# Mutations in a nanobody designed against TmlT

The target is the TmlT protein from Gammaproteobacteria.

Target sequence: MTLAQGNYHIAISAEQLTDGQSMALKINGYNILLCKFDDQYYAFKNSCPHQSRPMTNAKVKAGKLICPMHGAQFSLSDGASMGSLTNRPLTRYEILVDNNAVHIKLPNEIESVSC

Starting nanobody sequence: EVQLLESGGGEVQPGGSLRLSCAASGFTFSNNAMSWYRQAPGKQREWVSTIRSDGGTEYAESVKGRFTISRDNAKNTLYLQMSSLRAEDTAVYYCAAHVQSENYRPSQTLDVTVYWGQGTLVTVKP

Co-folded model of the target and the binder:
Amino acid sequence: MTLAQGNYHIAISAEQLTDGQSMALKINGYNILLCKFDDQYYAFKNSCPHQSRPMTNAKVKAGKLICPMHGAQFSLSDGASMGSLTNRPLTRYEILVDNNAVHIKLPNEIESVSC
Amino acid sequence: EVQLLESGGGEVQPGGSLRLSCAASGFTFSNNAMSWYRQAPGKQREWVSTIRSDGGTEYAESVKGRFTISRDNAKNTLYLQMSSLRAEDTAVYYCAAHVQSENYRPSQTLDVTVYWGQGTLVTVKP
């Protein structure tokens, strides 16, 4: 199965996000935190595992995402917690960058307008 | 309600050209990004091109230089001009609208709902 093809949704142009910064997105109800570090993009569920609070405007440095609420730290590469505030990792979304367009793979490719 | 209706699909010889259209209604067309996607038989849907409300365009590498996305905000219509068509371009082509929340303000979160059309078939014959 080619996981990269069917469920990817365009999120941003690559230049819309500055290295070391994050951007909060909501696409079809999925809350996403998109991060850029060292010219690489990472996407996570925008809910800190510590207390389920948004991580909007989180800073990214030294390969870590730093939750703005209580300073919980997570590895960008695998989402693993890097402290004692929680044992739970970030939920990751897959990223594909193609020709200056950043895409995020979402779990449900058919999000019908059902009530 | 948001409605997207694609047209312009058909059969074409290799190297030929087609122009797809997508008539849109139910949202403020000029304020929102629009995209084309395609799905070949037995494959998952793939992104083709996006045009933003400011006119900025992005293209998948496989179509860059051959396809041109455009929009006519007065007619609420999205277009895809396809040229130099190849057999691998055979697919159902889908129009997509990336509709922002109507009460969106500069905030910390960009909230987007994606709507899809029914698709139009493009067949590039041998």

All structures and effects on binding described here are computational predictions rather than measurements.

## Trial 1: positions 111 and 114

The starting design, which is the first baseline, receives two CDR3 mutations: D to E at position 111 and V to I at position 114. D111 rests against target K26, while V114 touches target N28 and hydrogen-bonds to it through the backbone.

The variant ranks lower. It has no reliable predicted pose, so its contacts are unknown. Both mutations lengthen a side chain, which may disturb a close fit, but their effects cannot be separated.

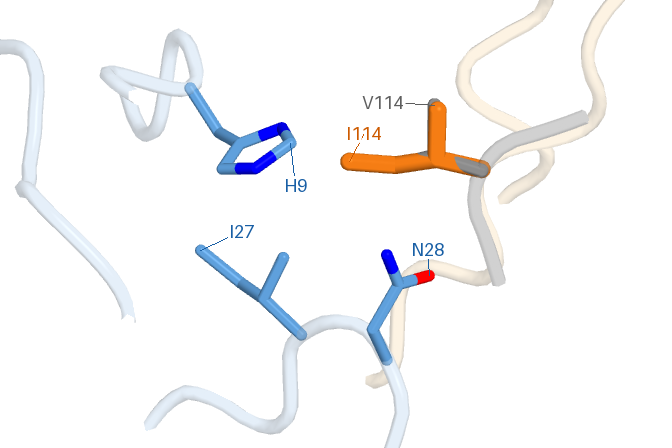
V to I at position 114, with the old side chain in gray, the new one in orange, and target H9, I27 and N28 in blue. Only one of the repeated predictions is pictured each time, with dashes for its possible hydrogen bonds; a bond that most other predictions lack is treated as absent in the text.

## Trial 2: position 111

A single mutation, D to W at position 111, replaces the acidic CDR3 residue lying against target K26 with a large aromatic one.

This design ranks far lower than the baseline and cannot be placed on the target with confidence. Losing a negative charge beside the lysine is a plausible cause, and the bulk of the ring may add to the cost.

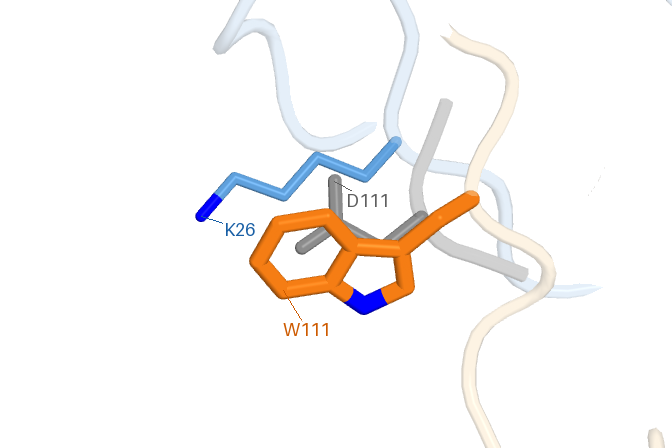
D to W at position 111, beside target K26.

## Trial 3: position 50

In CDR2, T to Q at position 50 changes a residue that sits against target I10.

The result ranks lower, and its pose is uncertain. A short, branched threonine probably suits the hydrophobic isoleucine better than a longer, flexible amide does.

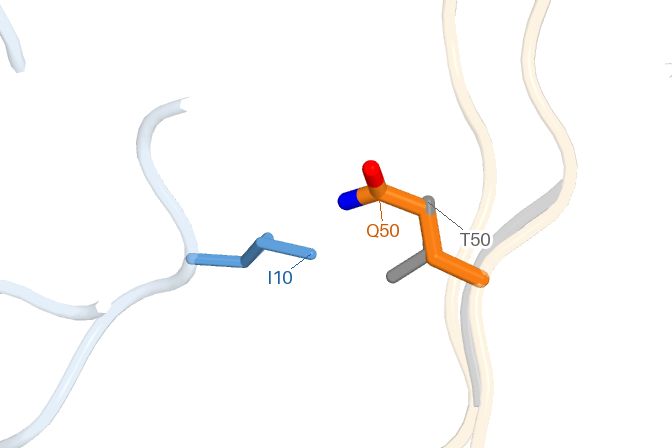
T to Q at position 50 near target I10, with the variant overlaid on the baseline pose.

## Trial 4: positions 35 and 111

This trial pairs S to G at position 35 with D to G at position 111. S35, in CDR1, has no consistent contact with the target, whereas D111 touches target K26.

The double mutant ranks far lower. No dependable complex is predicted. Two glycines could loosen the binder, and one removes the charge next to the target lysine, but this trial alone cannot apportion the loss.

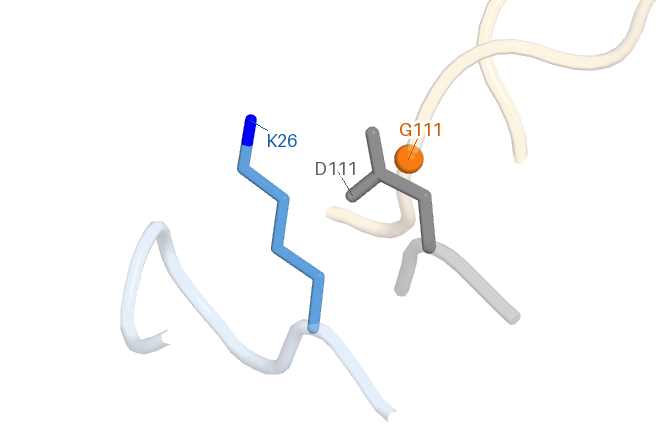
D to G at position 111 near target K26, with the variant overlaid on the baseline pose.

## Trial 5: position 114

The mutation is V to L at position 114, where the valine contacts target N28 and forms a backbone hydrogen bond to it.

Although the chemical change is modest, the design ranks far lower and lacks a trustworthy pose. Leucine reaches farther than valine and branches farther from the backbone. Together with trial 1, this suggests that the site prefers a compact side chain.

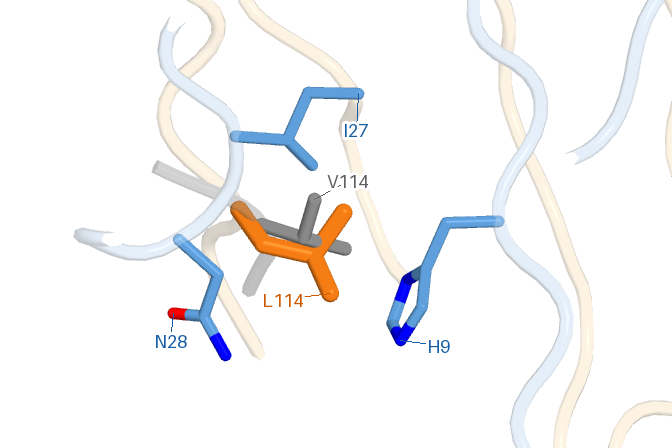
V to L at position 114, with target H9, I27 and N28.

## Trial 6: position 111

Here D to G at position 111 is made alone, removing the side chain that meets target K26.

The variant ranks far lower, again with an unresolved pose. This mutation is therefore enough for a large loss without the change at position 35. Since both glycine and tryptophan fare badly, the missing acidic group is a likelier common explanation than size.

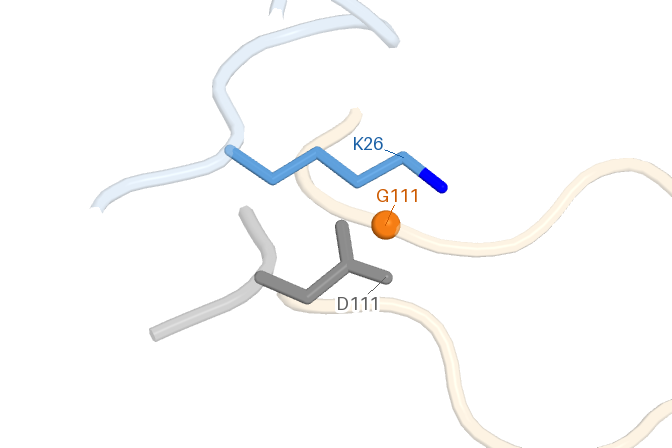
D to G at position 111 beside target K26, shown with the variant superposed on the baseline pose.

## Trial 7: positions 111 and 112

Two neighboring CDR3 residues change: D to E at position 111 and V to I at position 112. D111 lies against target K26, and the backbone of V112 hydrogen-bonds with the backbones of target K26 and N28.

The pair ranks higher and is carried forward in the new baseline. E111 keeps the lysine contact, while I112 retains the backbone bonds and adds packing against target A11 and I27. Elsewhere, binder A33 meets target I10, and binder R45 gains a backbone hydrogen bond to target N108. The extra methyl group of isoleucine may fill hydrophobic space while glutamate preserves the charge, although neither mutation is tested alone.

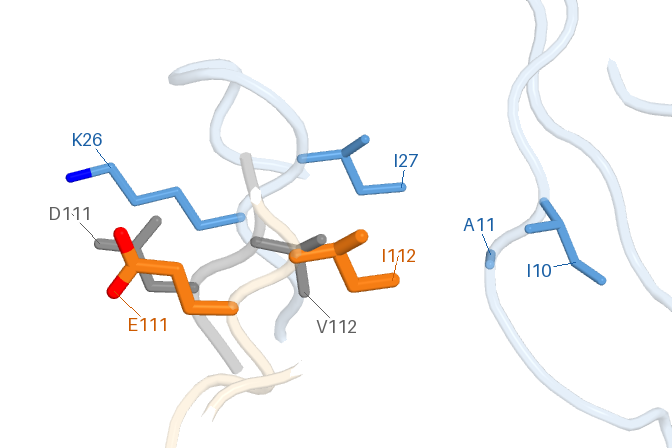
V to I at position 112 and D to E at position 111, with target I10, A11, K26 and I27.

## Trial 8: position 56

G to S at position 56 adds a small polar side chain to a CDR2 residue that makes no sustained contact with the target.

Against the new baseline, this design ranks far lower. The serine makes no steady contact either, but the pose shifts. Binder Y37 loses its hydrogen bonds to target H9 and the backbone of target Y8, and binder Q44 leaves target N108. The effect appears indirect: glycine may allow a loop conformation that serine disfavors.

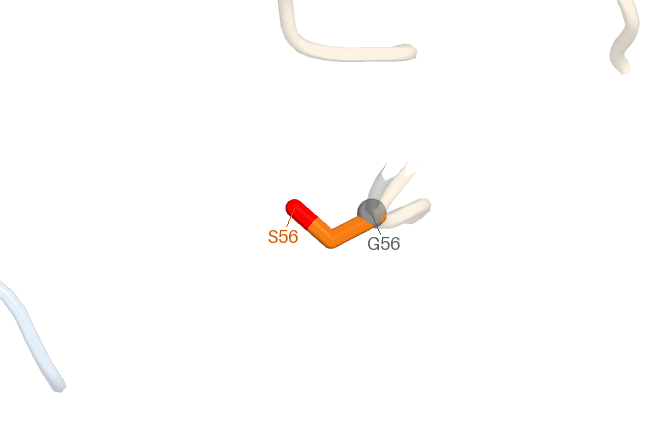
G to S at position 56, with the baseline binder overlaid on the new pose and no target residue near enough to draw.

## Trial 9: position 58

The next CDR2 mutation is E to Y at position 58. In the baseline, the glutamate touches target D98, A101 and H103.

Tyrosine ranks lower. It keeps those neighbors and also reaches target N99, but other contacts disappear: binder E46 with target G6, binder W47 with target L96, and the backbone hydrogen bond from binder T57 to target N99. Accommodating the ring may cost more in the surrounding interface than it adds locally.

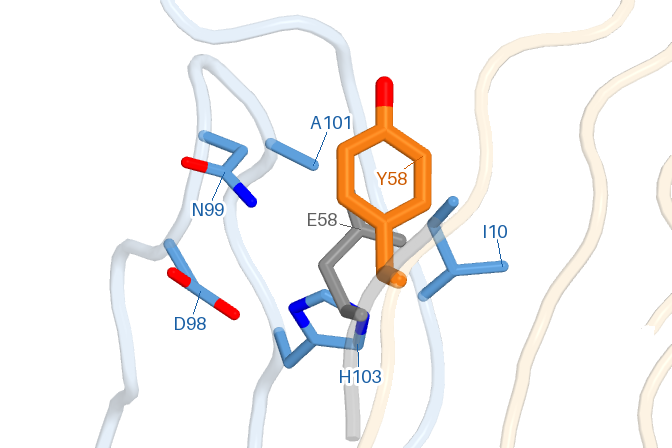
E to Y at position 58, with target I10, D98, N99, A101 and H103.

## Trial 10: position 107

S to G at position 107 removes a CDR3 side chain from a residue that only grazes target N57.

The design ranks higher and becomes the baseline. G107 brushes target T56 and N57, and binder A33 loses its contact with target I10. These contacts do not explain the gain, though glycine may let the loop bend more easily.

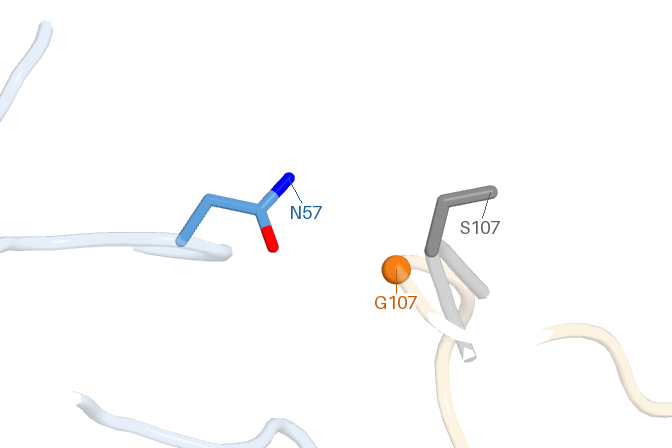
S to G at position 107, near target N57.

## Trial 11: position 52

R to E at position 52 reverses a charge in CDR2. The arginine has only marginal contact with target I10, S13, N100 and A101.

The variant ranks about level with the baseline, so arginine stays. E52 packs against target I10 and N100 and hydrogen-bonds to target S13, and binder A33 regains target I10. However, binder R45 loses a hydrogen bond to target N7, and binder V114 parts from target H9. The gains and losses may roughly cancel.

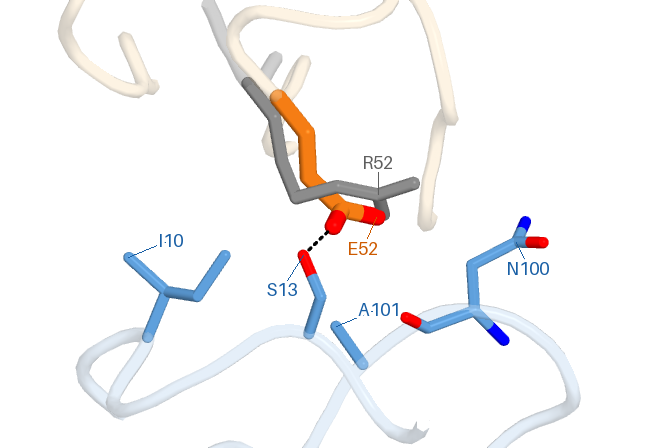
R to E at position 52, with target I10, S13, N100 and A101.

## Trial 12: position 112

This trial makes I to Q at position 112. The isoleucine side chain lies against target A11 and I27, and its backbone pairs with target K26 and N28.

With glutamine, the design ranks far lower. The backbone bonds and the contact with target I27 survive, but that with target A11 does not. Binder R45 and E46 also lose target N7 and G6, respectively, although binder A33 regains target I10. A polar amide probably suits this hydrophobic patch poorly, even with the backbone pairing intact.

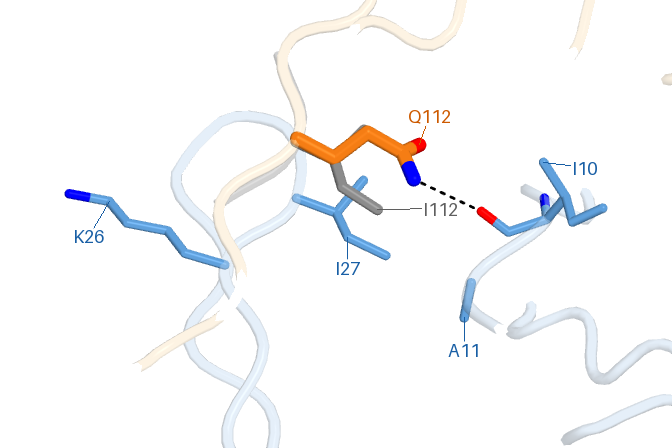
I to Q at position 112, with target I10, A11, K26 and I27.

## Trial 13: positions 98 and 110

H to L at position 98 is combined with L to F at position 110, both in CDR3. Binder H98 touches target I10. Binder L110 rests on target M23 and L25 and pairs its backbone with target A24 and K26.

The combination ranks far lower, and no credible pose emerges. Phenylalanine might crowd the paired backbones, or leucine might fit poorly in place of histidine. Either mutation, or both, could be responsible.

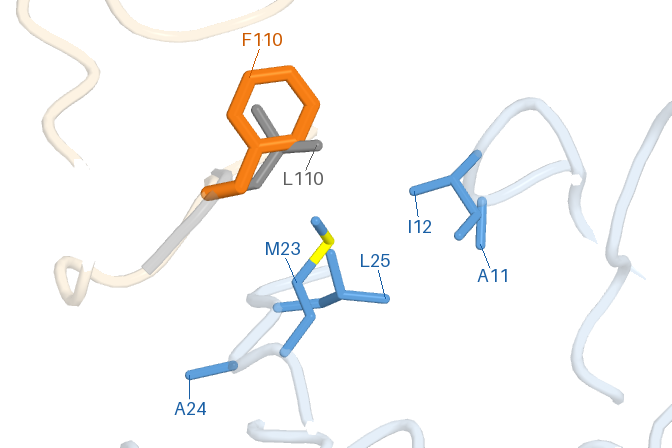
L to F at position 110, with target A11, I12, M23, A24 and L25.

## Trial 14: positions 112 and 114

The mutations are I to V at position 112 and V to I at position 114. In the baseline, I112 packs against target A11 and I27, and V114 against target H9 and N28.

This exchange ranks far lower. V112 keeps its backbone bonds and still touches target I27, but no longer reaches target A11. I114 adds target I27 to its existing contacts, while binder E46 loses target G6. Added bulk at position 114 apparently cannot substitute for bulk at 112. That fits the earlier trials, although the two effects are not isolated here.

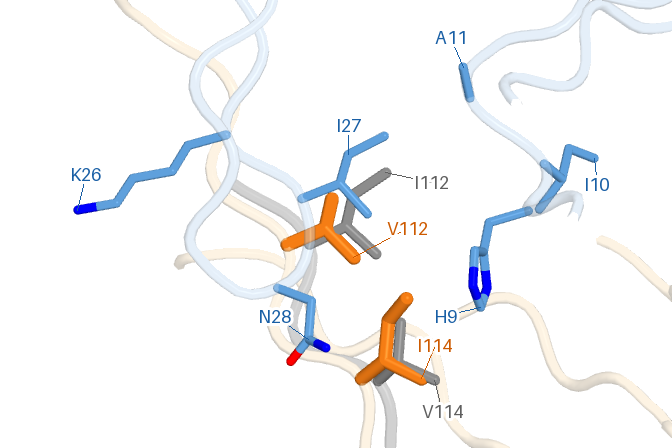
I to V at position 112 and V to I at position 114, with target H9, I10, A11, K26, I27 and N28.

## Trial 15: position 58

E to V at position 58 replaces the CDR2 glutamate, which in the current baseline touches target A101 and H103.

Valine ranks higher and is kept. It lies against target D98 and H103. Binder T50 now packs against target H103 and binder A33 against target I10, while binder R45 loses its hydrogen bond to target N7. Removing a negative charge near target D98 may help, but tyrosine also removes it and ranks lower, so compact size probably matters as well.

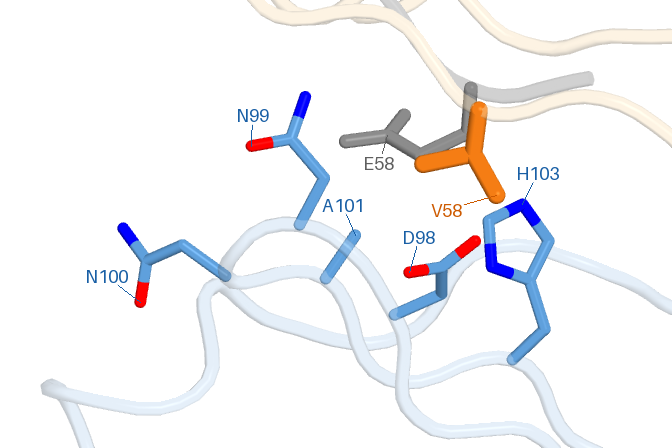
E to V at position 58, with target D98, N99, N100, A101 and H103.

## The highest-ranked design

The design from trial 15 is the best overall. It ranks far higher than the start and has a confidently predicted interface. It carries E to V at position 58, S to G at position 107, D to E at position 111 and V to I at position 112.

Final nanobody sequence: EVQLLESGGGEVQPGGSLRLSCAASGFTFSNNAMSWYRQAPGKQREWVSTIRSDGGTVYAESVKGRFTISRDNAKNTLYLQMSSLRAEDTAVYYCAAHVQSENYRPGQTLEITVYWGQGTLVTVKP

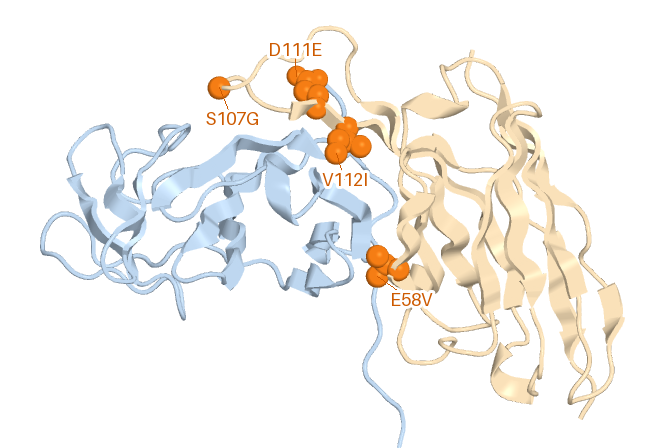
The whole final complex, with the target in pale blue, the binder in pale orange and the side chains that differ from the start as orange spheres.

## What the predictions favor against TmlT

The predictions favor a CDR3 that runs alongside target residues 23 to 28, with binder positions 110 and 112 forming backbone hydrogen bonds to target A24, K26 and N28. The preferred side chains are an acidic residue at 111 beside target K26, isoleucine at 112 reaching target A11 and I27, and a compact valine at 114. Leucine at 110 covers target M23 and L25, although it is never varied alone.

A second surface draws on CDR2 and the framework. Binder T50, together with A33 and H98, contacts target I10. Binder Y37 and W47 engage target Y8, and binder K64 forms a salt bridge with target D98, but the trials do not test these framework residues. Short, branched side chains are favored at binder positions 50 and 58, and position 52 accepts either arginine or glutamate. Glycine is preferred to serine at positions 56 and 107, probably for loop shape.

For predicted binding, the changes to avoid are loss of the acidic side chain at 111, a polar amide at 112 or 50, larger side chains at 114, a bulky aromatic at 58, serine at 56, and the combination of leucine at 98 with phenylalanine at 110.